# Changing a minibinder against a mycobacterial methyltransferase

The binder covered an exposed β-strand and the neighboring helices and loops of demethyldecarbamoylnovobiocin O-methyltransferase from Mycobacterium simulans. This surface mixed nonpolar side chains with charged and polar ones. The structures and binding effects described here were computed, and experiments would be needed to confirm them.

Target sequence: MFNDVRPFTLTSKSMAFALYQAVNYIVANDISGAIVECGVAGGGSMMLAATTLLARDRRDRDLFLFDTFDWSFENPTYHDGFAGTPDRLARTPGSNTQPQGVGVNDVAARMATTGYPTRQIRLVRGMVQDTLAVTDTGDVAILRLDTDFYESTLCELETLYPRLVPGGVLILDDYGKLKGATAAADEYFAHCQDPPLLHRIETQGRIATKPTPRAPAT

Starting binder, 67 residues: MSDRIKITTMTPAKAAFIKRLAELVADGKMPEEVFLEIGYNIQNAPSDEEARRIFEEQLARFRRESA

This is the structural model for those sequences.
């Protein structure tokens, strides 16, 4: 992690450290599955995941990067704010503007610089509401969600959380920061039989380990 | 040939075709596994023209085989 990132450095360092530790954890415990991020911006988090895997001499996990890879935003719902929620809240710089919606070819080039096997890296361009249902990730060991809004976050949880293996790691970048993402997570887990314990990363953001389902009573 | 990172692009036209297939699944007229197969092929198509051709041909094939 370079020391030239000035705005919100502590929050960014804490979120980066959470992912770094999650990668070390899944390697140390042989937790199977891909690493999946929805909302990748310039690719920094997934580059960190790739370099951490390489430092642990691991090359065999698929890395899935879901983003529009442009300036496109989903339309906010009423869960994303009050009636008449300003477009600026939907475009908060810490949500979809980091760093300026870097294009898909630029992110691919950045990922290639890590030296992680290119055949294991998958960029899926489009709105997650459109892409997730027809993209087979296989089992997921780490699921990192950073798409800011209620509709996308709920879609990601409904589609991808079932693929997260027991003992796998969920990271919610926007929980407690953005109302829509928080509401989607709260709604989804309210209907979950074995909801995870969401640990706070700092002032916002959450990390959890997916619990092992309870065995049926005999 | 370079070992390029795979990039899959979901365009508005592809999404519209896939949504029409999702409606068939919701109506009980298409099995989920058929939806996933055709949807995957549409998403991976190199152009919207090819995606349309895949949608039309594979949907028609499904309807003939399920009739």
């Amino acid at each position: 992690m370079f020391n030239d990132v000035r705005p919100f450095t502590l929050t960014s360092k804490s979120m980066a450290f959470a992912l770094y530790q999650a990668v070390n954890y899944i390697v140390a415990n042989d937790i199977s599955g891909a690493i999946v991020e929805c909302g990748v911006a310039g690719g920094g988090s997934m580059m960190l995941a790739a370099t951490t895997l390489l430092a642990r001499d691991r090359r065999d996990r698929d890395l899935f990067l879901f983003d529009t890879f442009d300036w496109s935003f989903e339309n906010p719902t009423y869960h994303d704010g009050f009636a008449g929620t300003p477009d600026r809240l939907a475009r908060t710089p810490g949500s979809n503007t980091q760093p300026q919606g870097v294009g898909v070819n630029d992110v691919a080039a950045r990922m290639a610089t890590t030296g992680y096997p290119t055949r294991q890296i998958r960029l899926v361009r489009g709105m997650v509401q459109d892409t997730l249902a027809v993209t087979d990730t296989g089992d997921v060991a780490i699921l990192r969600l950073d798409t800011d809004f209620y509709e996308s976050t709920l879609c990601e949880l409904e589609t991808l959380y079932p693929r997260l293996v027991p003992g796998g790691v969920l990271i919610l970048d926007d929980y407690g920061k953005l109302k829509g993402a928080t509401a989607a997570a709260d709604e989804y887990f309210a209907h979950c039989q074995d909801p995870p314990l969401l640990h706070r990363i700092e002032t916002q953001g959450r990390i959890a380990t997916k619990p092992t389902p309870r065995a049926p009573a005999t | 040939m370079s070992d390029r990172i795979k990039i899959t692009t979901m365009t508005p036209a592809k999404a519209a075709f896939i949504k029409r297939l999702a409606e068939l699944v919701a109506d009980g007229k298409m099995p989920e596994e058929v939806f996933l197969e055709i949807g995957y092929n549409i998403q991976n198509a190199p152009s919207d023209e090819e995606a349309r051709r895949i949608f039309e041909e594979q949907l028609a094939r499904f309807r003939r085989e399920s009739a």

The binder's strand paired with target Leu123 and Arg125, while its first two helices lay near target Asp130 and Val134. Each design changed the parent, meaning the best binder up to that point.

## Design 1: Lys6 to Gln, Thr8 to Ser, Leu36 to Ala

Predicted affinity rose with these changes, making this design the parent. Gln6 hydrogen-bonded to target Arg122, where lysine had only rested against it, and removing a like charge may have helped. Ser8 kept its backbone pairing, and helix position 36 still grazed target Ala133. No change was tested alone.

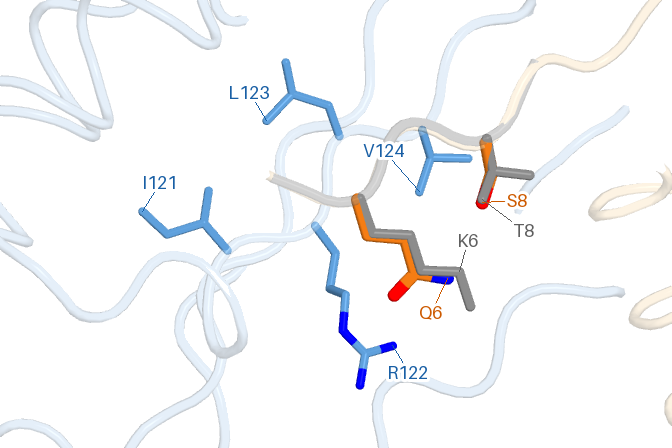
Lys6 to Gln and Thr8 to Ser near target Arg122 and Leu123, with old side chains gray, new ones orange and target residues blue. Throughout, dashed lines are the polar contacts of just the one model drawn; the text counts only contacts that most of the models share.

## Design 2: Gly39 to Met

This change was predicted to be very harmful. Gly39, in the second helix, had just reached target Val134, and with methionine no reliable complex emerged. There was probably no room for a long side chain.

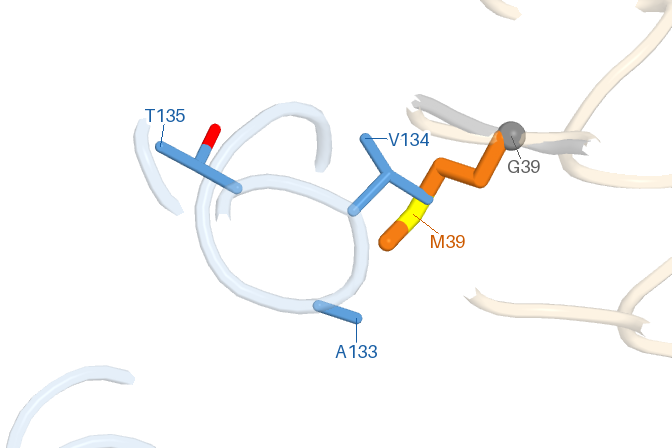
Gly39 to Met, laid onto the parent's pose, near target Ala133, Val134 and Thr135.

## Design 3: Ile5 to Leu

Leucine at this loop position was computed to be unfavorable. It kept isoleucine's contacts with target Ala108, Thr118 and Ile121 but lost Met111 and Ala112, while binder Gln6 gained backbone pairing with Ile121. Its different branching may have suited this largely nonpolar patch less well.

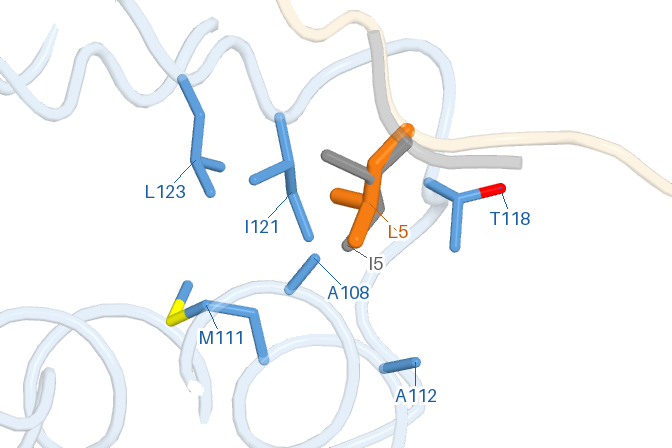
Ile5 to Leu among target Ala108, Met111, Ala112, Thr118 and Ile121.

## Design 4: Ser8 to Gln, Thr9 to Trp, Met10 to Tyr

Together these were predicted to destabilize the complex severely. The original residues had lined target Leu123 and Arg125, with Met10 reaching Asp130 and Thr131. The variant could not be placed with confidence, perhaps because of the added bulk.

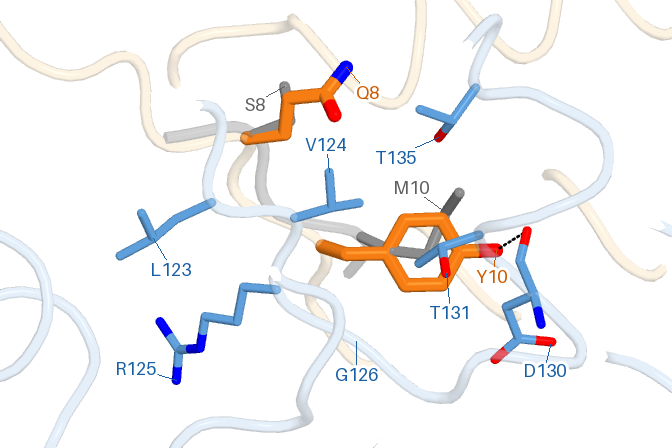
Ser8 to Gln and Met10 to Tyr near target Leu123, Arg125, Asp130 and Thr131.

## Design 5: Tyr40 to Leu

This design was expected to be a weaker binder. Both side chains only brushed target Val134 from the second helix, but binder Phe35 lost contact with target Ala133, suggesting an indirect effect on how the helix sat.

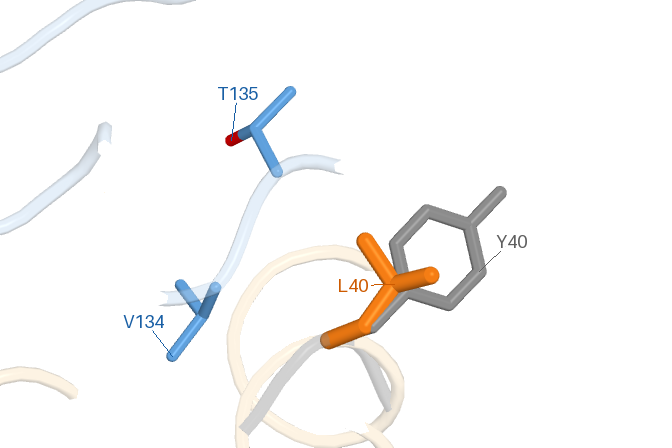
Tyr40 to Leu beside target Val134 and Thr135.

## Design 6: Ser2 to Thr, Ile5 to Leu, Gln43 to Met

Predicted affinity fell sharply, and the binder's position became uncertain. Ser2 had lacked a steady contact, and Leu5 had already been unfavorable alone. Methionine also could not replace the side-chain hydrogen bond from Gln43, in the second helix, to target Thr135.

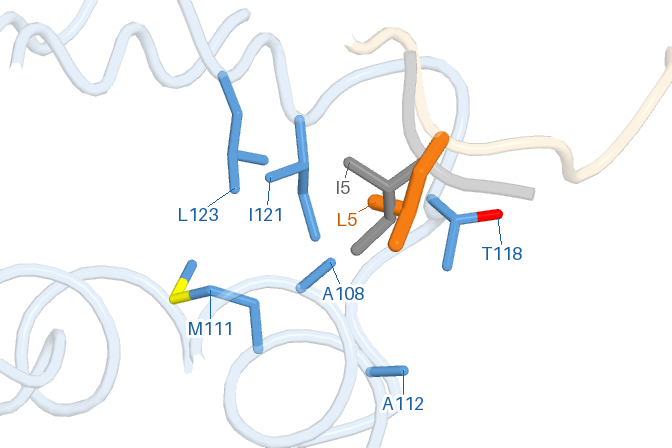
Ile5 to Leu near target Ala108, Thr118 and Ile121.

## Design 7: Gln43 to Tyr

Tyrosine was computed to be strongly unfavorable, leaving no dependable binding arrangement. Glutamine had touched target Val134 while hydrogen-bonding to Thr135, and a rigid ring probably could not match the reach of its flexible amide.

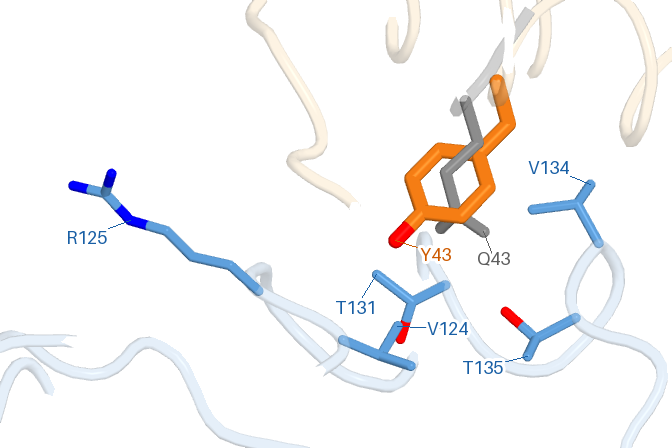
Gln43 to Tyr near target Thr131, Val134 and Thr135.

## Design 8: Ile5 to Pro, Ala15 to Leu, Tyr40 to Gln

This combination was predicted to stabilize the complex and became the parent. Gln40 hydrogen-bonded to the backbone of target Asp136, a contact tyrosine had lacked, and Leu15 in the first helix stayed against target Asp130. Pro5 gave up target Met111 and Ala112, as leucine had, so those contacts were apparently dispensable.

Binder Gln6 gained backbone partners at target Arg119 and Ile121, and Gln43 reached Thr131, although Ile7 lost Leu123 and Phe35 lost Ala133. Proline may have stiffened the loop usefully, but the credit could not be divided.

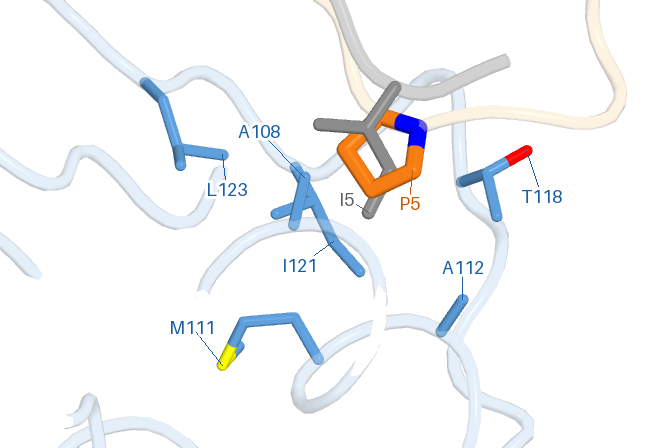
Ile5 to Pro beside target Ala108, Thr118, Ile121 and Leu123.

## Design 9: Gln6 to Glu, Ala36 to Pro, Gln43 to Met

A much weaker binder was expected from these changes. Glu6 formed a salt bridge with target Arg122 but lost the bond to Arg119's backbone, and Met43 lost the hydrogen bonds to target Val134 and Thr135. Pro36 made no steady contact and may have distorted its helix, and the binder shifted.

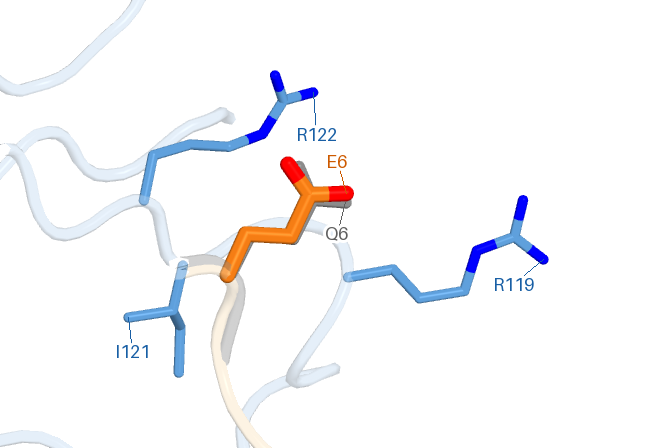
Gln6 to Glu near target Arg119, Ile121 and Arg122.

## Design 10: Asp3 to Asn, Thr9 to Gln, Phe35 to Tyr

The set was predicted to be very harmful. Gln9 added a hydrogen bond to target Arg125, and loop position 3 remained marginal. Tyr35 only skimmed target Val134, where phenylalanine had packed, so its hydroxyl may have suited that nonpolar spot poorly.

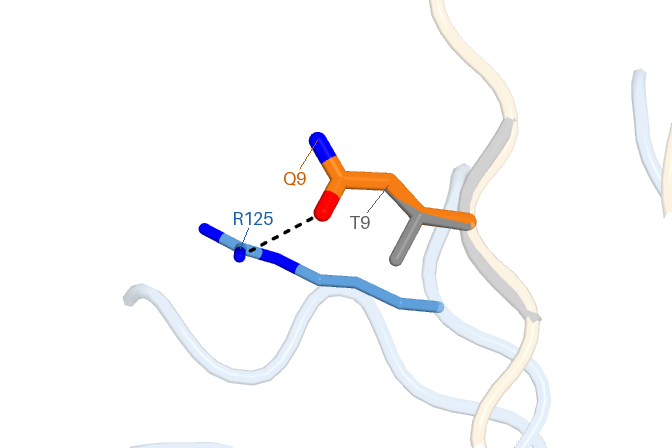
Thr9 to Gln beside target Arg125.

## Design 11: Pro5 to Gly, Ile7 to Ala, Phe35 to Leu

Predicted affinity dropped steeply, with no trustworthy placement. Pro5 had covered the target's Ala108 patch, Ile7 its Val104 and Phe35 its Val134. Shrinking them together probably buried too little nonpolar surface.

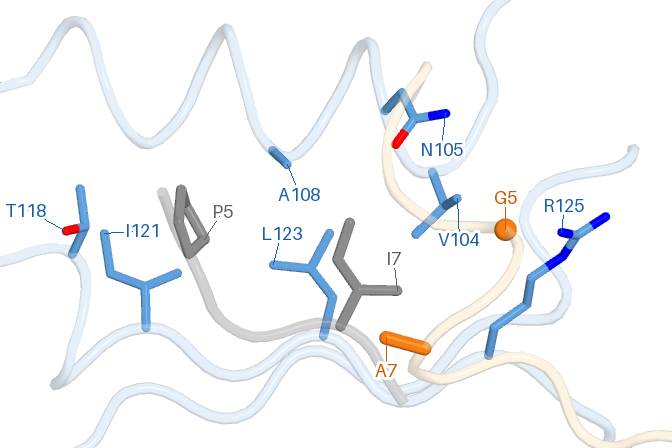
Pro5 to Gly and Ile7 to Ala, laid onto the parent's pose, near target Val104, Ala108 and Ile121.

## Design 12: Glu23 to Ala

Alanine was predicted to be helpful and was carried forward. Neither residue at this first-helix position steadily touched the target, so the contacts did not explain the gain. Alanine's preference for helices was one possible reason.

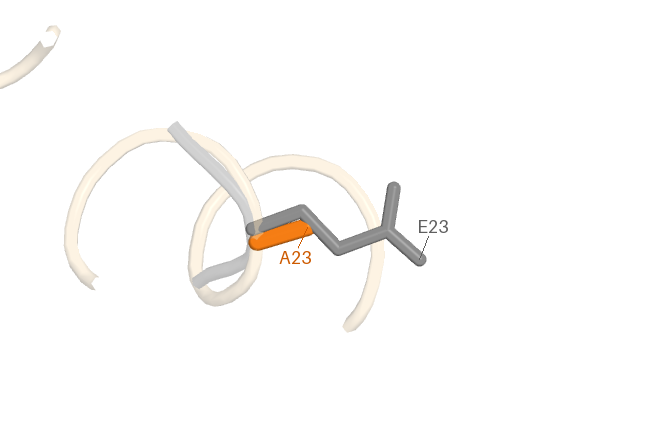
Glu23 to Ala, with no target residue close enough to draw.

## Design 13: Asp3 to Ser, Arg4 to Lys, Ile7 to Phe

These changes were computed to be highly unfavorable, and the complex could not be modelled reliably. Asp3 and Arg4 had only grazed target Thr118, whereas Ile7 had nestled against Val104 and Ala108. Crowding by the ring was plausible but was not isolated.

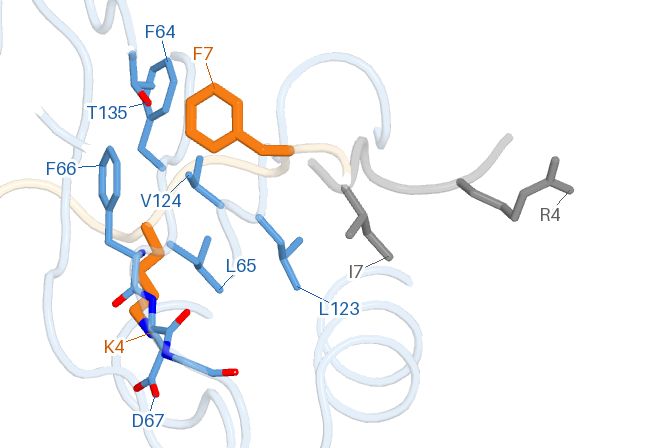
Ile7 to Phe and Arg4 to Lys, laid onto the parent's pose, with target Phe64 through Thr68, Leu123 and Val124.

## Design 14: Ser2 to Asp, Met10 to Asn, Gln43 to Leu

Here predicted affinity fell. Position 2 lost a backbone hydrogen bond to target Thr118, and the shorter Asn10 kept its pairing with Arg125 but no longer reached Asp130. Leu43, lacking an amide, retained only its packing against target Val134. Any of these losses could have contributed.

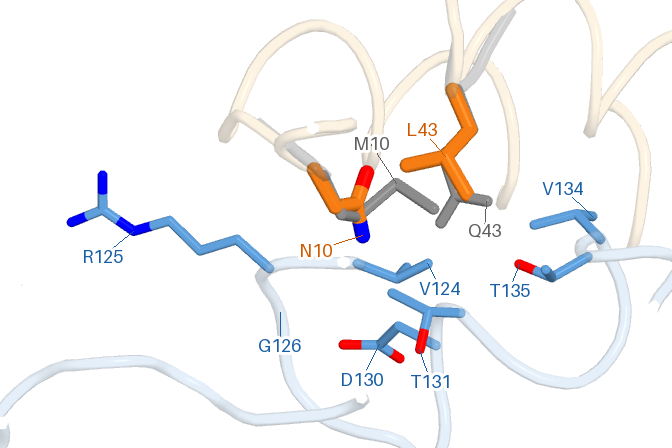
Met10 to Asn and Gln43 to Leu near target Arg125, Asp130, Thr131, Val134 and Thr135.

## Design 15: Ser8 to Glu, Leu15 to Tyr, Gln40 to Met

The changes were predicted to destabilize the complex greatly, and no credible arrangement was found. Glu8 put a longer, charged side chain on the paired strand, and Tyr15 put a ring where leucine had met target Asp130. Met40 lacked the amide that had bonded to target Asp136.

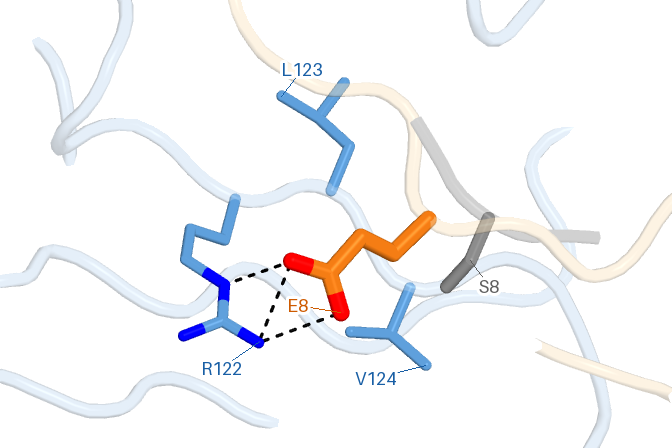
Ser8 to Glu near target Arg122, Leu123 and Val124.

## Design 16: Pro5 to Arg, Thr9 to Ile, Gln43 to Met

This variant was expected to bind far more weakly. Arg5 left the target's Ala108 patch, probably a poor home for a charge, and Met43 again lost the hydrogen bonds. Ile9 stayed against target Arg125, but the binder moved and its Gln6 released target Arg119 and Ile121.

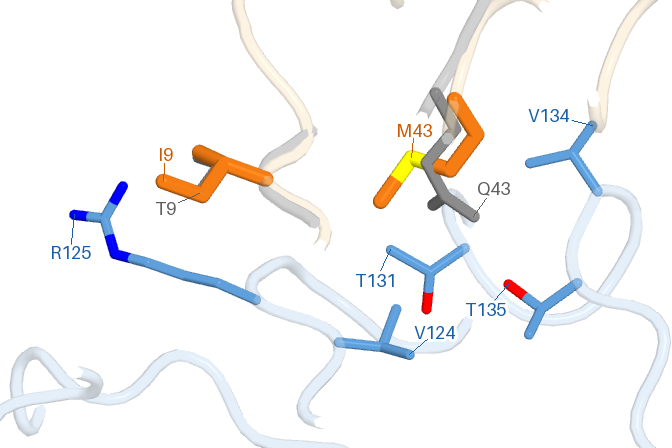
Gln43 to Met and Thr9 to Ile near target Arg125, Val134 and Thr135.

## Design 17: Arg4 to Leu, Ser8 to Leu, Met10 to Ile

The combination was computed to be very unfavorable. Leu4 skirted the target helix, Leu8 reached target Val124, and binder Asp3 bonded to Thr118. However, Ile10 lost backbone pairing with target Arg125, and binder Gln6, Phe35 and Gln40 lost their links to target Arg119, Val134 and Asp136, respectively. The bulkier strand may have seated differently.

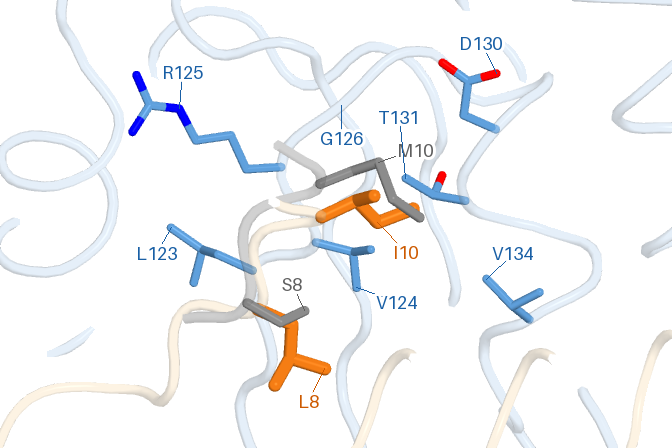
Met10 to Ile and Ser8 to Leu near target Val124, Arg125, Asp130 and Thr131.

## What the predictions favored

Design 12 was the best overall, with a confidently modelled interface and much higher predicted affinity than the start. It carried Gln6, Ser8 and Ala36 from design 1, Pro5, Leu15 and Gln40 from design 8, and Ala23.

Final binder: MSDRPQISTMTPAKLAFIKRLAALVADGKMPEEVFAEIGQNIQNAPSDEEARRIFEEQLARFRRESA

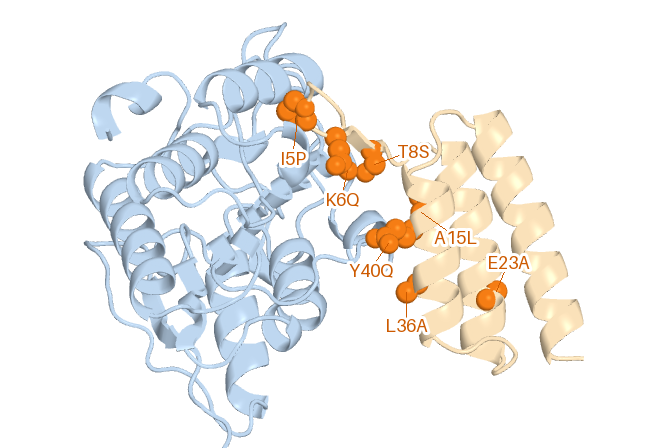
The final complex, with the target pale blue, the binder pale orange and side chains that differ from the start shown as orange spheres.

The predictions favored backbone pairing from binder Gln6, Ser8 and Met10 to target Ile121, Leu123 and Arg125, with small side chains at positions 8 and 9. Nonpolar residues flanked this pairing: Pro5 and Ile7 by target Ala108 and Val104, Met10 and Leu15 by Asp130, and Ile18 and Phe35 by Val134. Glutamine amides at binder positions 6, 40 and 43 suited target Arg119, Asp136 and Thr135, respectively.

Single changes argued against Leu5, Met39, Leu40 and Tyr43 in the binder. Combined changes suggested, less firmly, avoiding bulk along the paired strand, charge at position 5, proline within the second helix, and nonpolar replacements for Gln43.